The target was a bacterial four helix bundle protein.

Target sequence: MPRLLSKTDLEERTKLFAIALIKFISTLPRSNINDVILYQLLKAGTSIGANYREANRAESKNDFKHKIGIVQKEASETQCWLELMNETDLFDKSKVLPLLNESSELLAIFTSIGKKLKGI

Starting minibinder sequence: SSGGFTEEENEERLRAFLKAQRKMKRSFKKFLKRQKRQGNLNDAEAKFLFKLVLRMQKRRLARLLAAIQ

Computed backbone of the complex, before any changes:
Amino acid sequence: MPRLLSKTDLEERTKLFAIALIKFISTLPRSNINDVILYQLLKAGTSIGANYREANRAESKNDFKHKIGIVQKEASETQCWLELMNETDLFDKSKVLPLLNESSELLAIFTSIGKKLKGI
Amino acid sequence: SSGGFTEEENEERLRAFLKAQRKMKRSFKKFLKRQKRQGNLNDAEAKFLFKLVLRMQKRRLARLLAAIQ
Repeated sequence: MPRLLSKTDLEERTKLFAIALIKFISTLPRSNINDVILYQLLKAGTSIGANYREANRAESKNDFKHKIGIVQKEASETQCWLELMNETDLFDKSKVLPLLNESSELLAIFTSIGKKLKGI
Repeated sequence: SSGGFTEEENEERLRAFLKAQRKMKRSFKKFLKRQKRQGNLNDAEAKFLFKLVLRMQKRRLARLLAAIQ
């Protein structure tokens, strides 16, 4: 079912995603290899909501467009890291896949927002 | 052509994708160098991680090429 997300709904959804990432990462075994991947995922994944909130406080339409581009980049990077995790045997795929799916949905949402801004 | 996108649109999608992938690769390489300097990774661990990223990027490119064919 297609649904228009309000500004507040999307801020909440990106916050819940960040919380889910933190909870997932906290359950994982630590190693030099894992720590690198998990740091990259956490950095990119928590930045989606943070940058979206900054975009919502933009001072102009051009500023908003620029900041949505940053959100798109962070969502795309988050998806990349989750895909890497899903393709390796280092992580439980059953726990990675729901996060990967949510990151893909978030990327699609922000891509749609960004596309509307460029189509003017 | 493919999926309701023009050939020019697909060329733009591919170009943007490759640019983003190069930027991510460059940024990650810098991060790995920093981790080695700080003693958090040895050389073999950094090489392993970089190869994982390269393999992932290759698969993502293959999927995009298949989607625009």

All structures and binding outcomes here were computed predictions, not measurements.

## Variant 1: E7D

Binder E7, in helix 1, had no lasting contact with the target. Checked in silico against the starting design, the initial reference, E7D looked like a wash and was not kept. D7 made no steady contact either, which probably explains why shortening the side chain mattered so little.

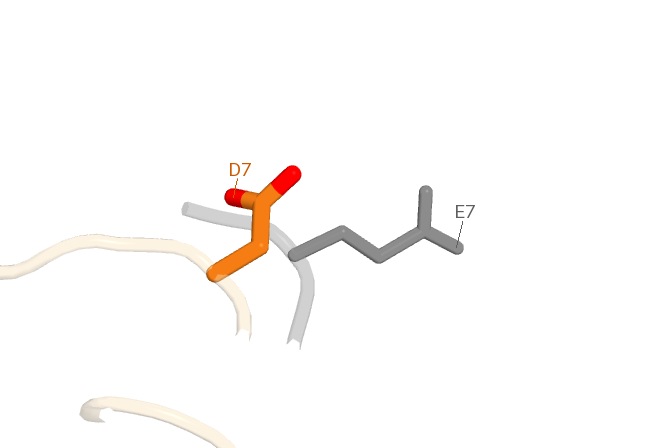
E7D, with the old side chain in gray and the new in orange; target residues, blue in close-ups, are too distant to appear here. Dashes in these pictures mark polar contacts in a single prediction; the text goes by what most predictions agree on, which may be fewer bonds.

## Variant 2: R60Y

In helix 2, binder R60 formed a salt bridge with target E83, hydrogen-bonded to Q79 and lay against C80. The predicted outcome of R60Y was a large loss of binding. The variant could not be placed reliably on the target, plausibly because tyrosine has no positive charge to pair with E83.

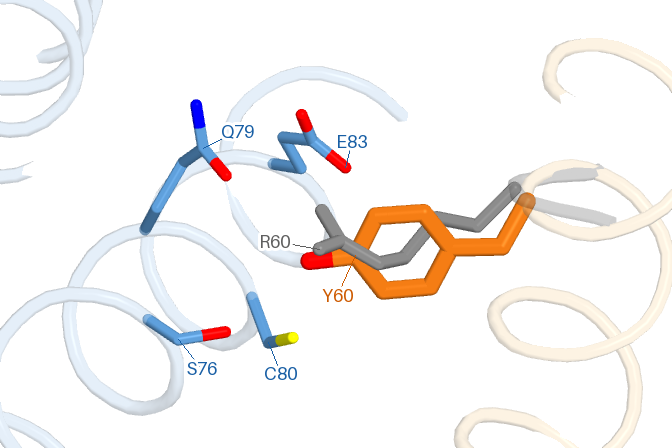
R60Y overlaid on the reference pose, with target S76, Q79, C80 and E83.

## Variant 3: F5W/M24G/N40G

Binder loop residues F5 and N40 only grazed target K115 and N32, respectively, while M24 in helix 1 rested on target W81. The variant was predicted to bind far worse, and no dependable binding mode emerged. Glycine at 24 may have cost both packing and helix stability, but the three mutations were not tested separately.

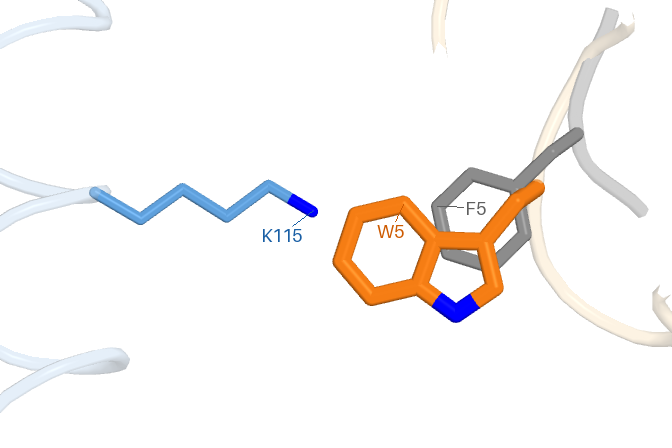
F5W overlaid on the reference pose, beside target K115.

## Variant 4: F48Q

Binder F48, in helix 2, packed against target I33. F48Q weakened predicted binding and left the binder's placement uncertain. A flexible, polar amide was probably a poor partner for the hydrocarbon side chain of isoleucine.

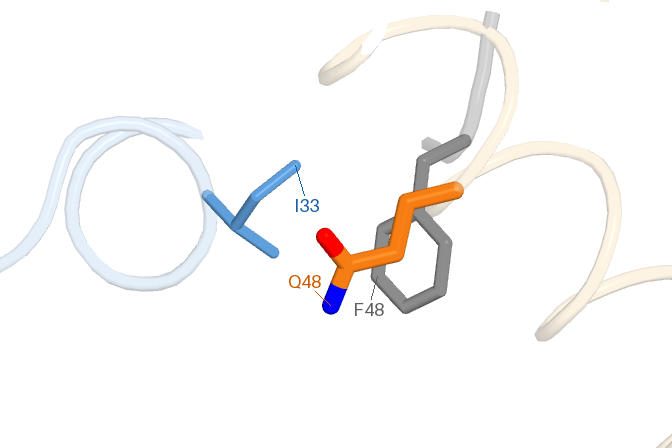
F48Q beside target I33.

## Variant 5: R59Y

Binder R59, in helix 2, lay along target E87 and formed a salt bridge with it. In silico, R59Y looked like a severe downgrade. No trustworthy pose remained to inspect, but losing the charge pair was the likely cause.

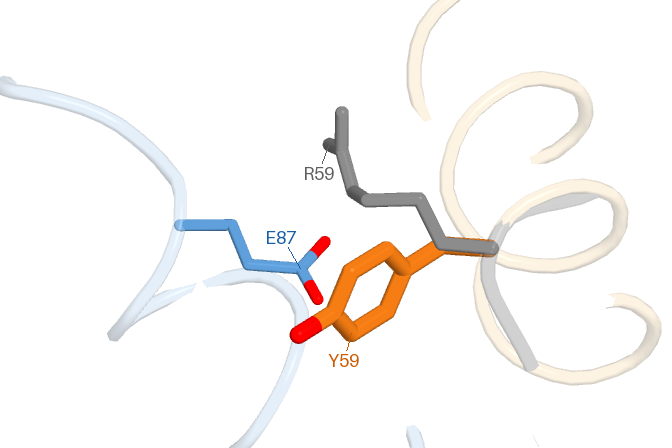
R59Y overlaid on the reference pose, with target E87.

## Variant 6: R63A

Binder R63, a helical turn beyond R60, also formed a salt bridge with target E83. The computed result of R63A was a large loss of engagement, with no reliable pose. Alanine has neither the reach nor the charge of arginine, and R60 alone apparently could not secure this site.

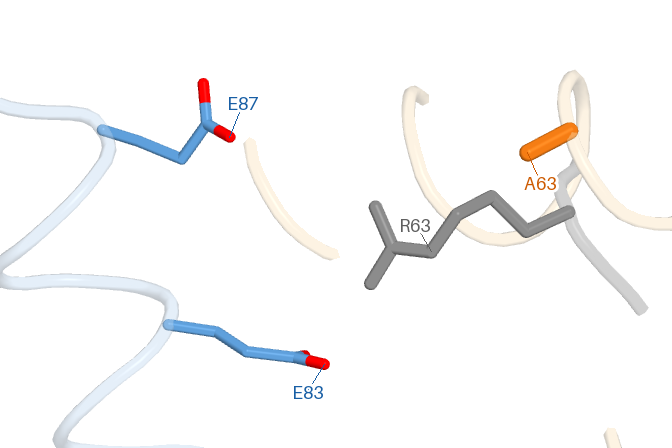
R63A with target E83 and E87.

## Variant 7: R37K/F48V/L52A

Binder R37, in helix 1, had no steady target contact. In helix 2, F48 touched target I33, and L52 touched target L84 and T88. This variant was predicted to bind better and replaced the starting design as the reference.

V48 still met I33, while A52 retained only L84. Helix 1 also changed partners: binder F28 traded target V36 and Q40 for L84, binder F31 gained target W81 as M24 lost it, and binder Q35 reached target V36. Smaller side chains on helix 2 may have let the aromatic rings settle more favorably, though no single mutation could be credited.

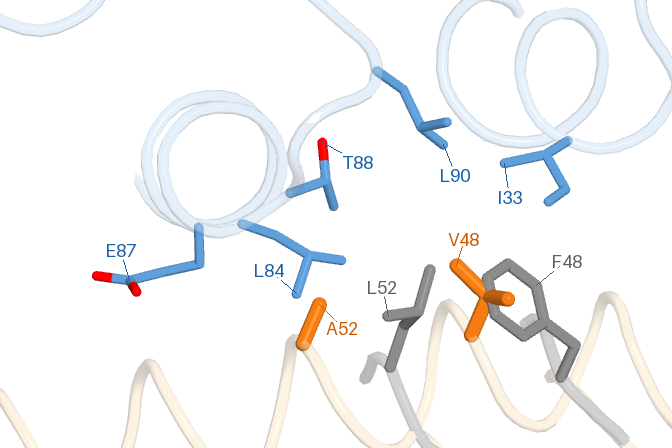
L52A and F48V with target I33, L84, E87, T88 and L90.

## Variant 8: R60G

In the new reference, binder R60 packed against target E83 and paired with its charge. R60G sharply weakened modelled binding. G60 held no steady contact, so the missing salt bridge was the likely cause, perhaps compounded by glycine's tendency to loosen helices.

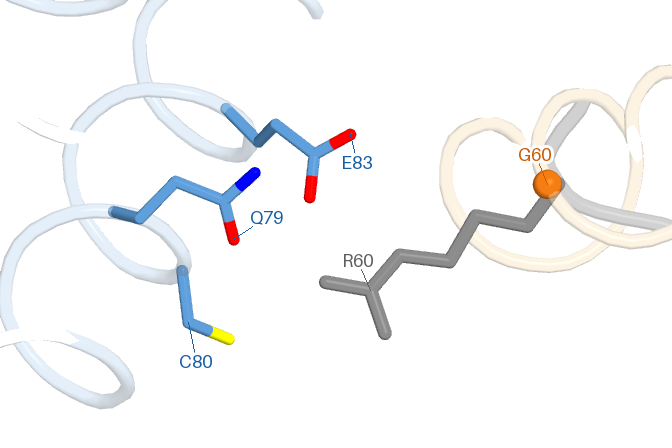
R60G with target Q79, C80 and E83.

## Variant 9: F31Q/Q35N/R55K

In helix 1, binder F31 contacted target V36, Q40 and W81, and binder Q35 also leaned on V36. R55, in helix 2, lay against target E87 and hydrogen-bonded to its backbone. Checked computationally, the combination looked like a downgrade.

Q31 hydrogen-bonded to Q40 and the V36 backbone but lost W81, N35 only brushed V36, and K55 had no stable contact. The pose shifted, and among other changes binder F28 left target L84 and binder E45 left target N32. The new hydrogen bonds apparently did not offset these combined losses.

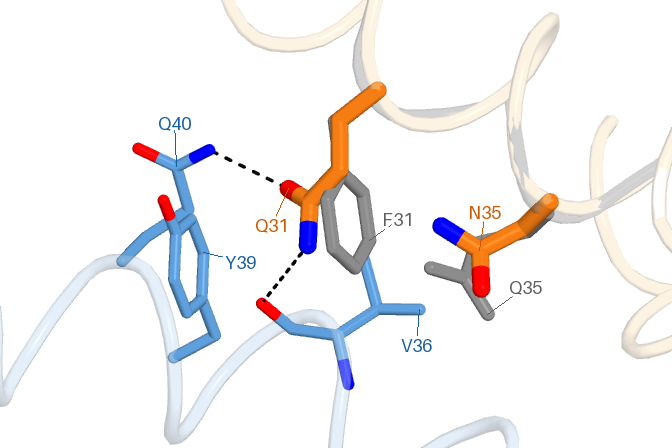
F31Q and Q35N with target V36, Y39 and Q40, the reference binder overlaid on the new pose.

## Variant 10: R55H

This mutation changed only binder R55, the hydrogen-bond donor to the backbone of target E87. The predicted outcome was a large loss. H55 made no lasting contact, and helix 1 reverted toward its starting contacts: binder F28 lost target L84, binder F31 lost target Q40 and W81, and binder M24 regained W81. Histidine was probably too short to replace arginine. Since lysine had also lost the contact, the guanidinium group itself seemed to matter.

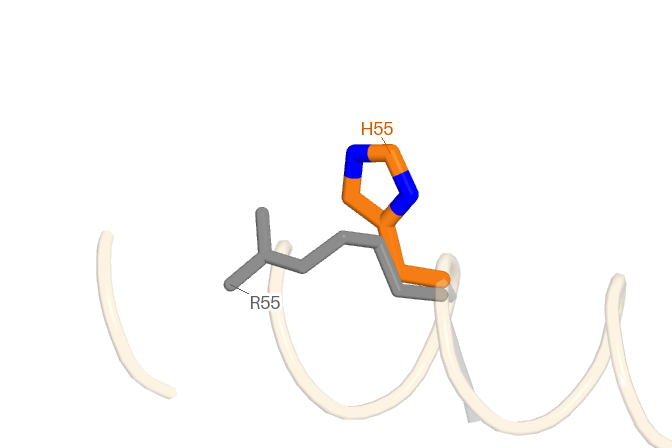
R55H, with the reference binder overlaid on the new pose and no target residue near enough to draw.

## Variant 11: R60K

R60K preserved the positive charge with which binder R60 met target E83. The variant was expected to bind worse. K60 kept the salt bridge but not the packing against E83, and binder M56 lost target C80. The penalty was smaller than for glycine or tyrosine, suggesting that charge supplied part of arginine's value and shape the rest.

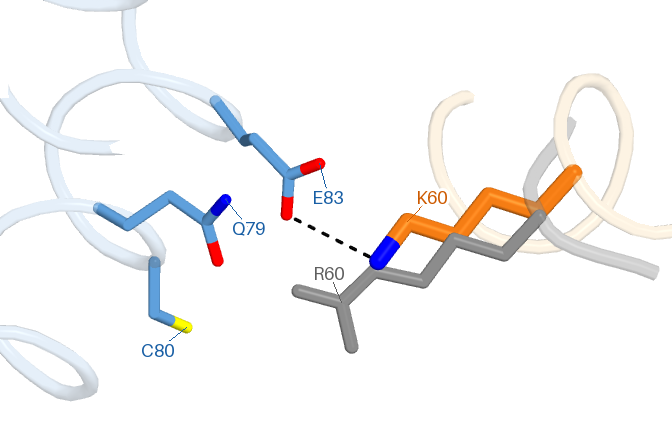
R60K with target Q79, C80 and E83.

## Variant 12: V48T

Binder V48 sat against target I33. V48T left predicted binding essentially unchanged and was not carried forward. T48 maintained the contact, probably because threonine shares valine's branched shape. Some polarity thus seemed acceptable here, although the longer glutamine had fared poorly in the starting design.

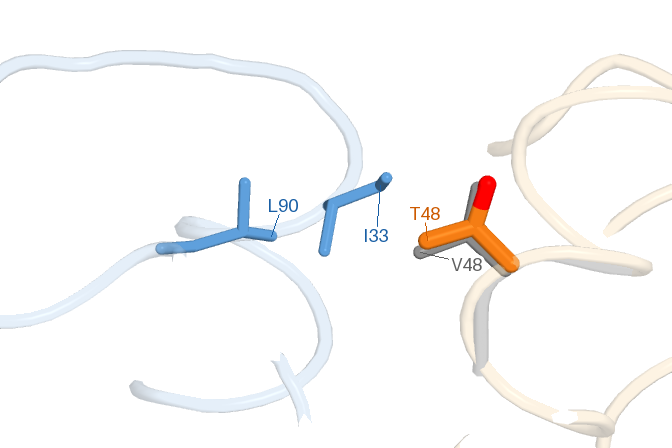
V48T with target I33 and L90.

## Variant 13: F31Y/Q35M/R60M

Binder F31 touched target V36, Q40 and W81, binder Q35 touched V36, and binder R60 paired with target E83. In silico, the variant looked like a major downgrade and gave no credible pose. Removing the charge at 60 was a likely contributor, given the single mutations there, while the effects of F31Y and Q35M remained unresolved.

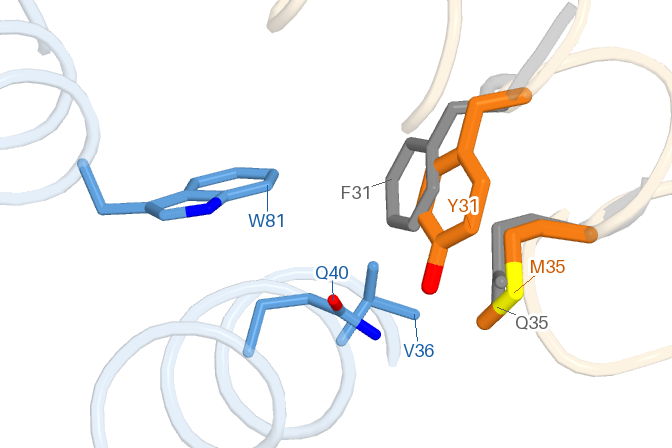
F31Y and Q35M overlaid on the reference pose, with target V36, Q40 and W81.

## Variant 14: F28L/E45L/L49F

Binder F28, in helix 1, rested on target W81 and L84. In helix 2, E45 hydrogen-bonded to target N32 and touched I33, while L49 contacted target I33 and I37. The modelled outcome was a large loss, and the binder's position became uncertain. A lost ring at 28, a lost polar group at 45 or crowding at 49 could each have contributed.

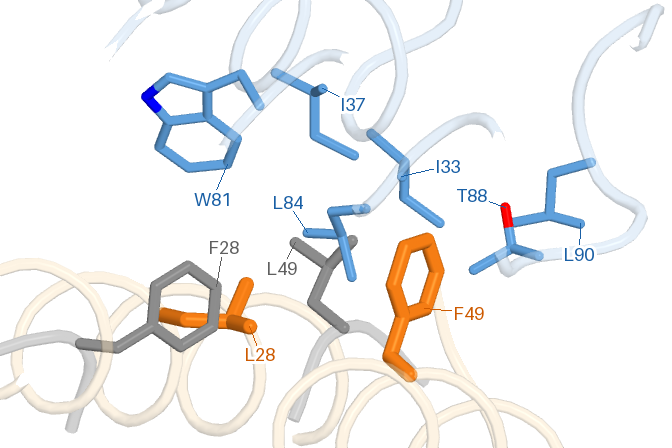
L49F and F28L with target I33, I37, W81, L84, T88 and L90.

## Variant 15: E45D

E45D shortened the acidic binder side chain that hydrogen-bonded to target N32 and packed against N32 and I33. The variant was predicted to bind better and became the reference. D45 touched only I33, and binder loop residue L41 also lost N32. These contacts did not explain the gain, but they suggested that the N32 hydrogen bond was dispensable.

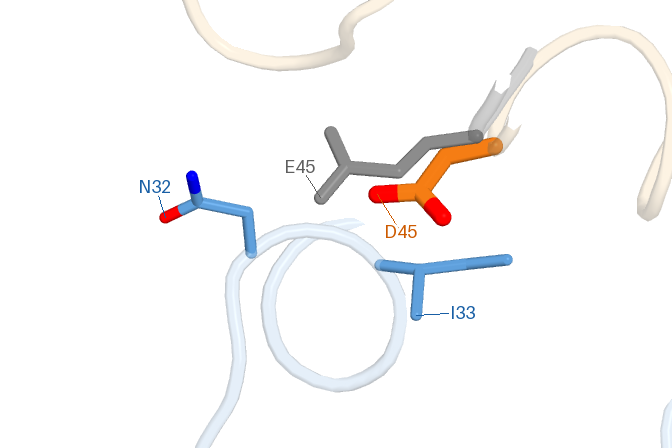
E45D with target N32 and I33.

## Variant 16: M24Q

Binder M24, in helix 1, by now only skimmed target C80. M24Q strengthened predicted binding and was carried into the reference. Q24 made the same marginal contact, so the interface offered no clear explanation. A polar residue may simply have suited a position that no longer lay against target W81.

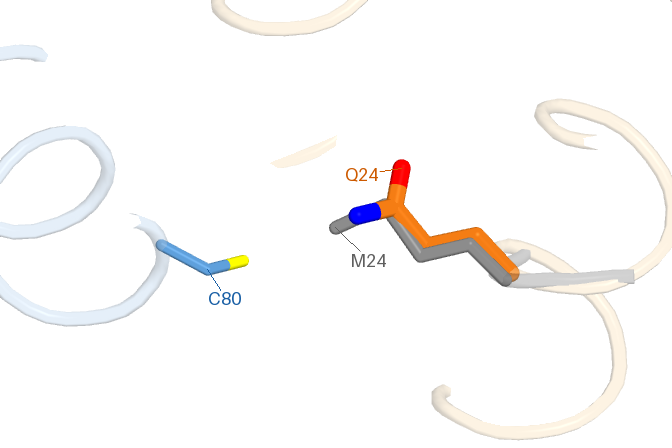
M24Q beside target C80.

## Variant 17: F28V/A52L/M56H

Binder F28 contacted target W81 and L84. In helix 2, A52 now touched target E87, and M56 spanned target C80, E83 and L84. Checked in silico, the variant looked like a steep downgrade, with no convincing pose. Valine and histidine may have eroded the hydrophobic packing, or leucine, accommodated at 52 in the starting design, may no longer have fitted. Their effects could not be separated.

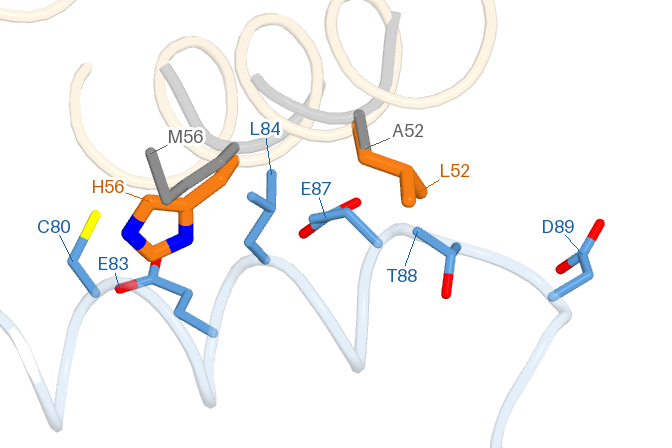
M56H and A52L overlaid on the reference pose, with target C80, E83, L84, E87, T88 and D89.

## Final design and what the predictions favored

The best design carried M24Q/R37K/E45D/F48V/L52A. It had a confidently modelled interface and was predicted to bind far better than the starting design.

Final sequence: SSGGFTEEENEERLRAFLKAQRKQKRSFKKFLKRQKKQGNLNDADAKVLFKAVLRMQKRRLARLLAAIQ

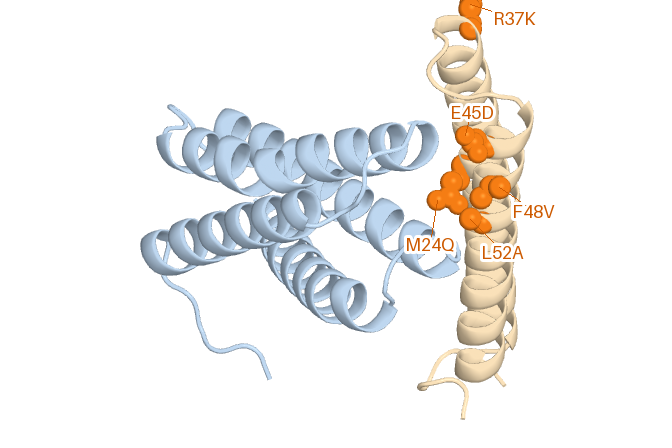
The final complex, with the target in pale blue, the binder in pale orange and the mutated side chains as orange spheres.

The predictions most clearly favored arginines on binder helix 2 facing the target's acidic patch: R55 and R59 at E87, and R60 and R63 at E83. Every single replacement of these reduced predicted binding, even lysine at 60.

They also favored hydrophobic cover for target I33, V36, I37, C80, W81 and L84, supplied by the rings of binder F28 and F31 together with L41, L49, V53 and M56. That evidence was less direct, because L41 and V53 were never varied and the others changed only in combinations. Compact residues suited binder positions 48 (valine or threonine) and 52 (alanine), although the gain there came jointly and alongside R37K. Aspartate at 45 and glutamine at 24 each helped as single mutations.

The predictions argued against trading away the interface arginines or placing glutamine at 48 and, more tentatively, against shrinking the phenylalanines at 28 and 31, making the hydrophobic center polar or putting glycine in the helices.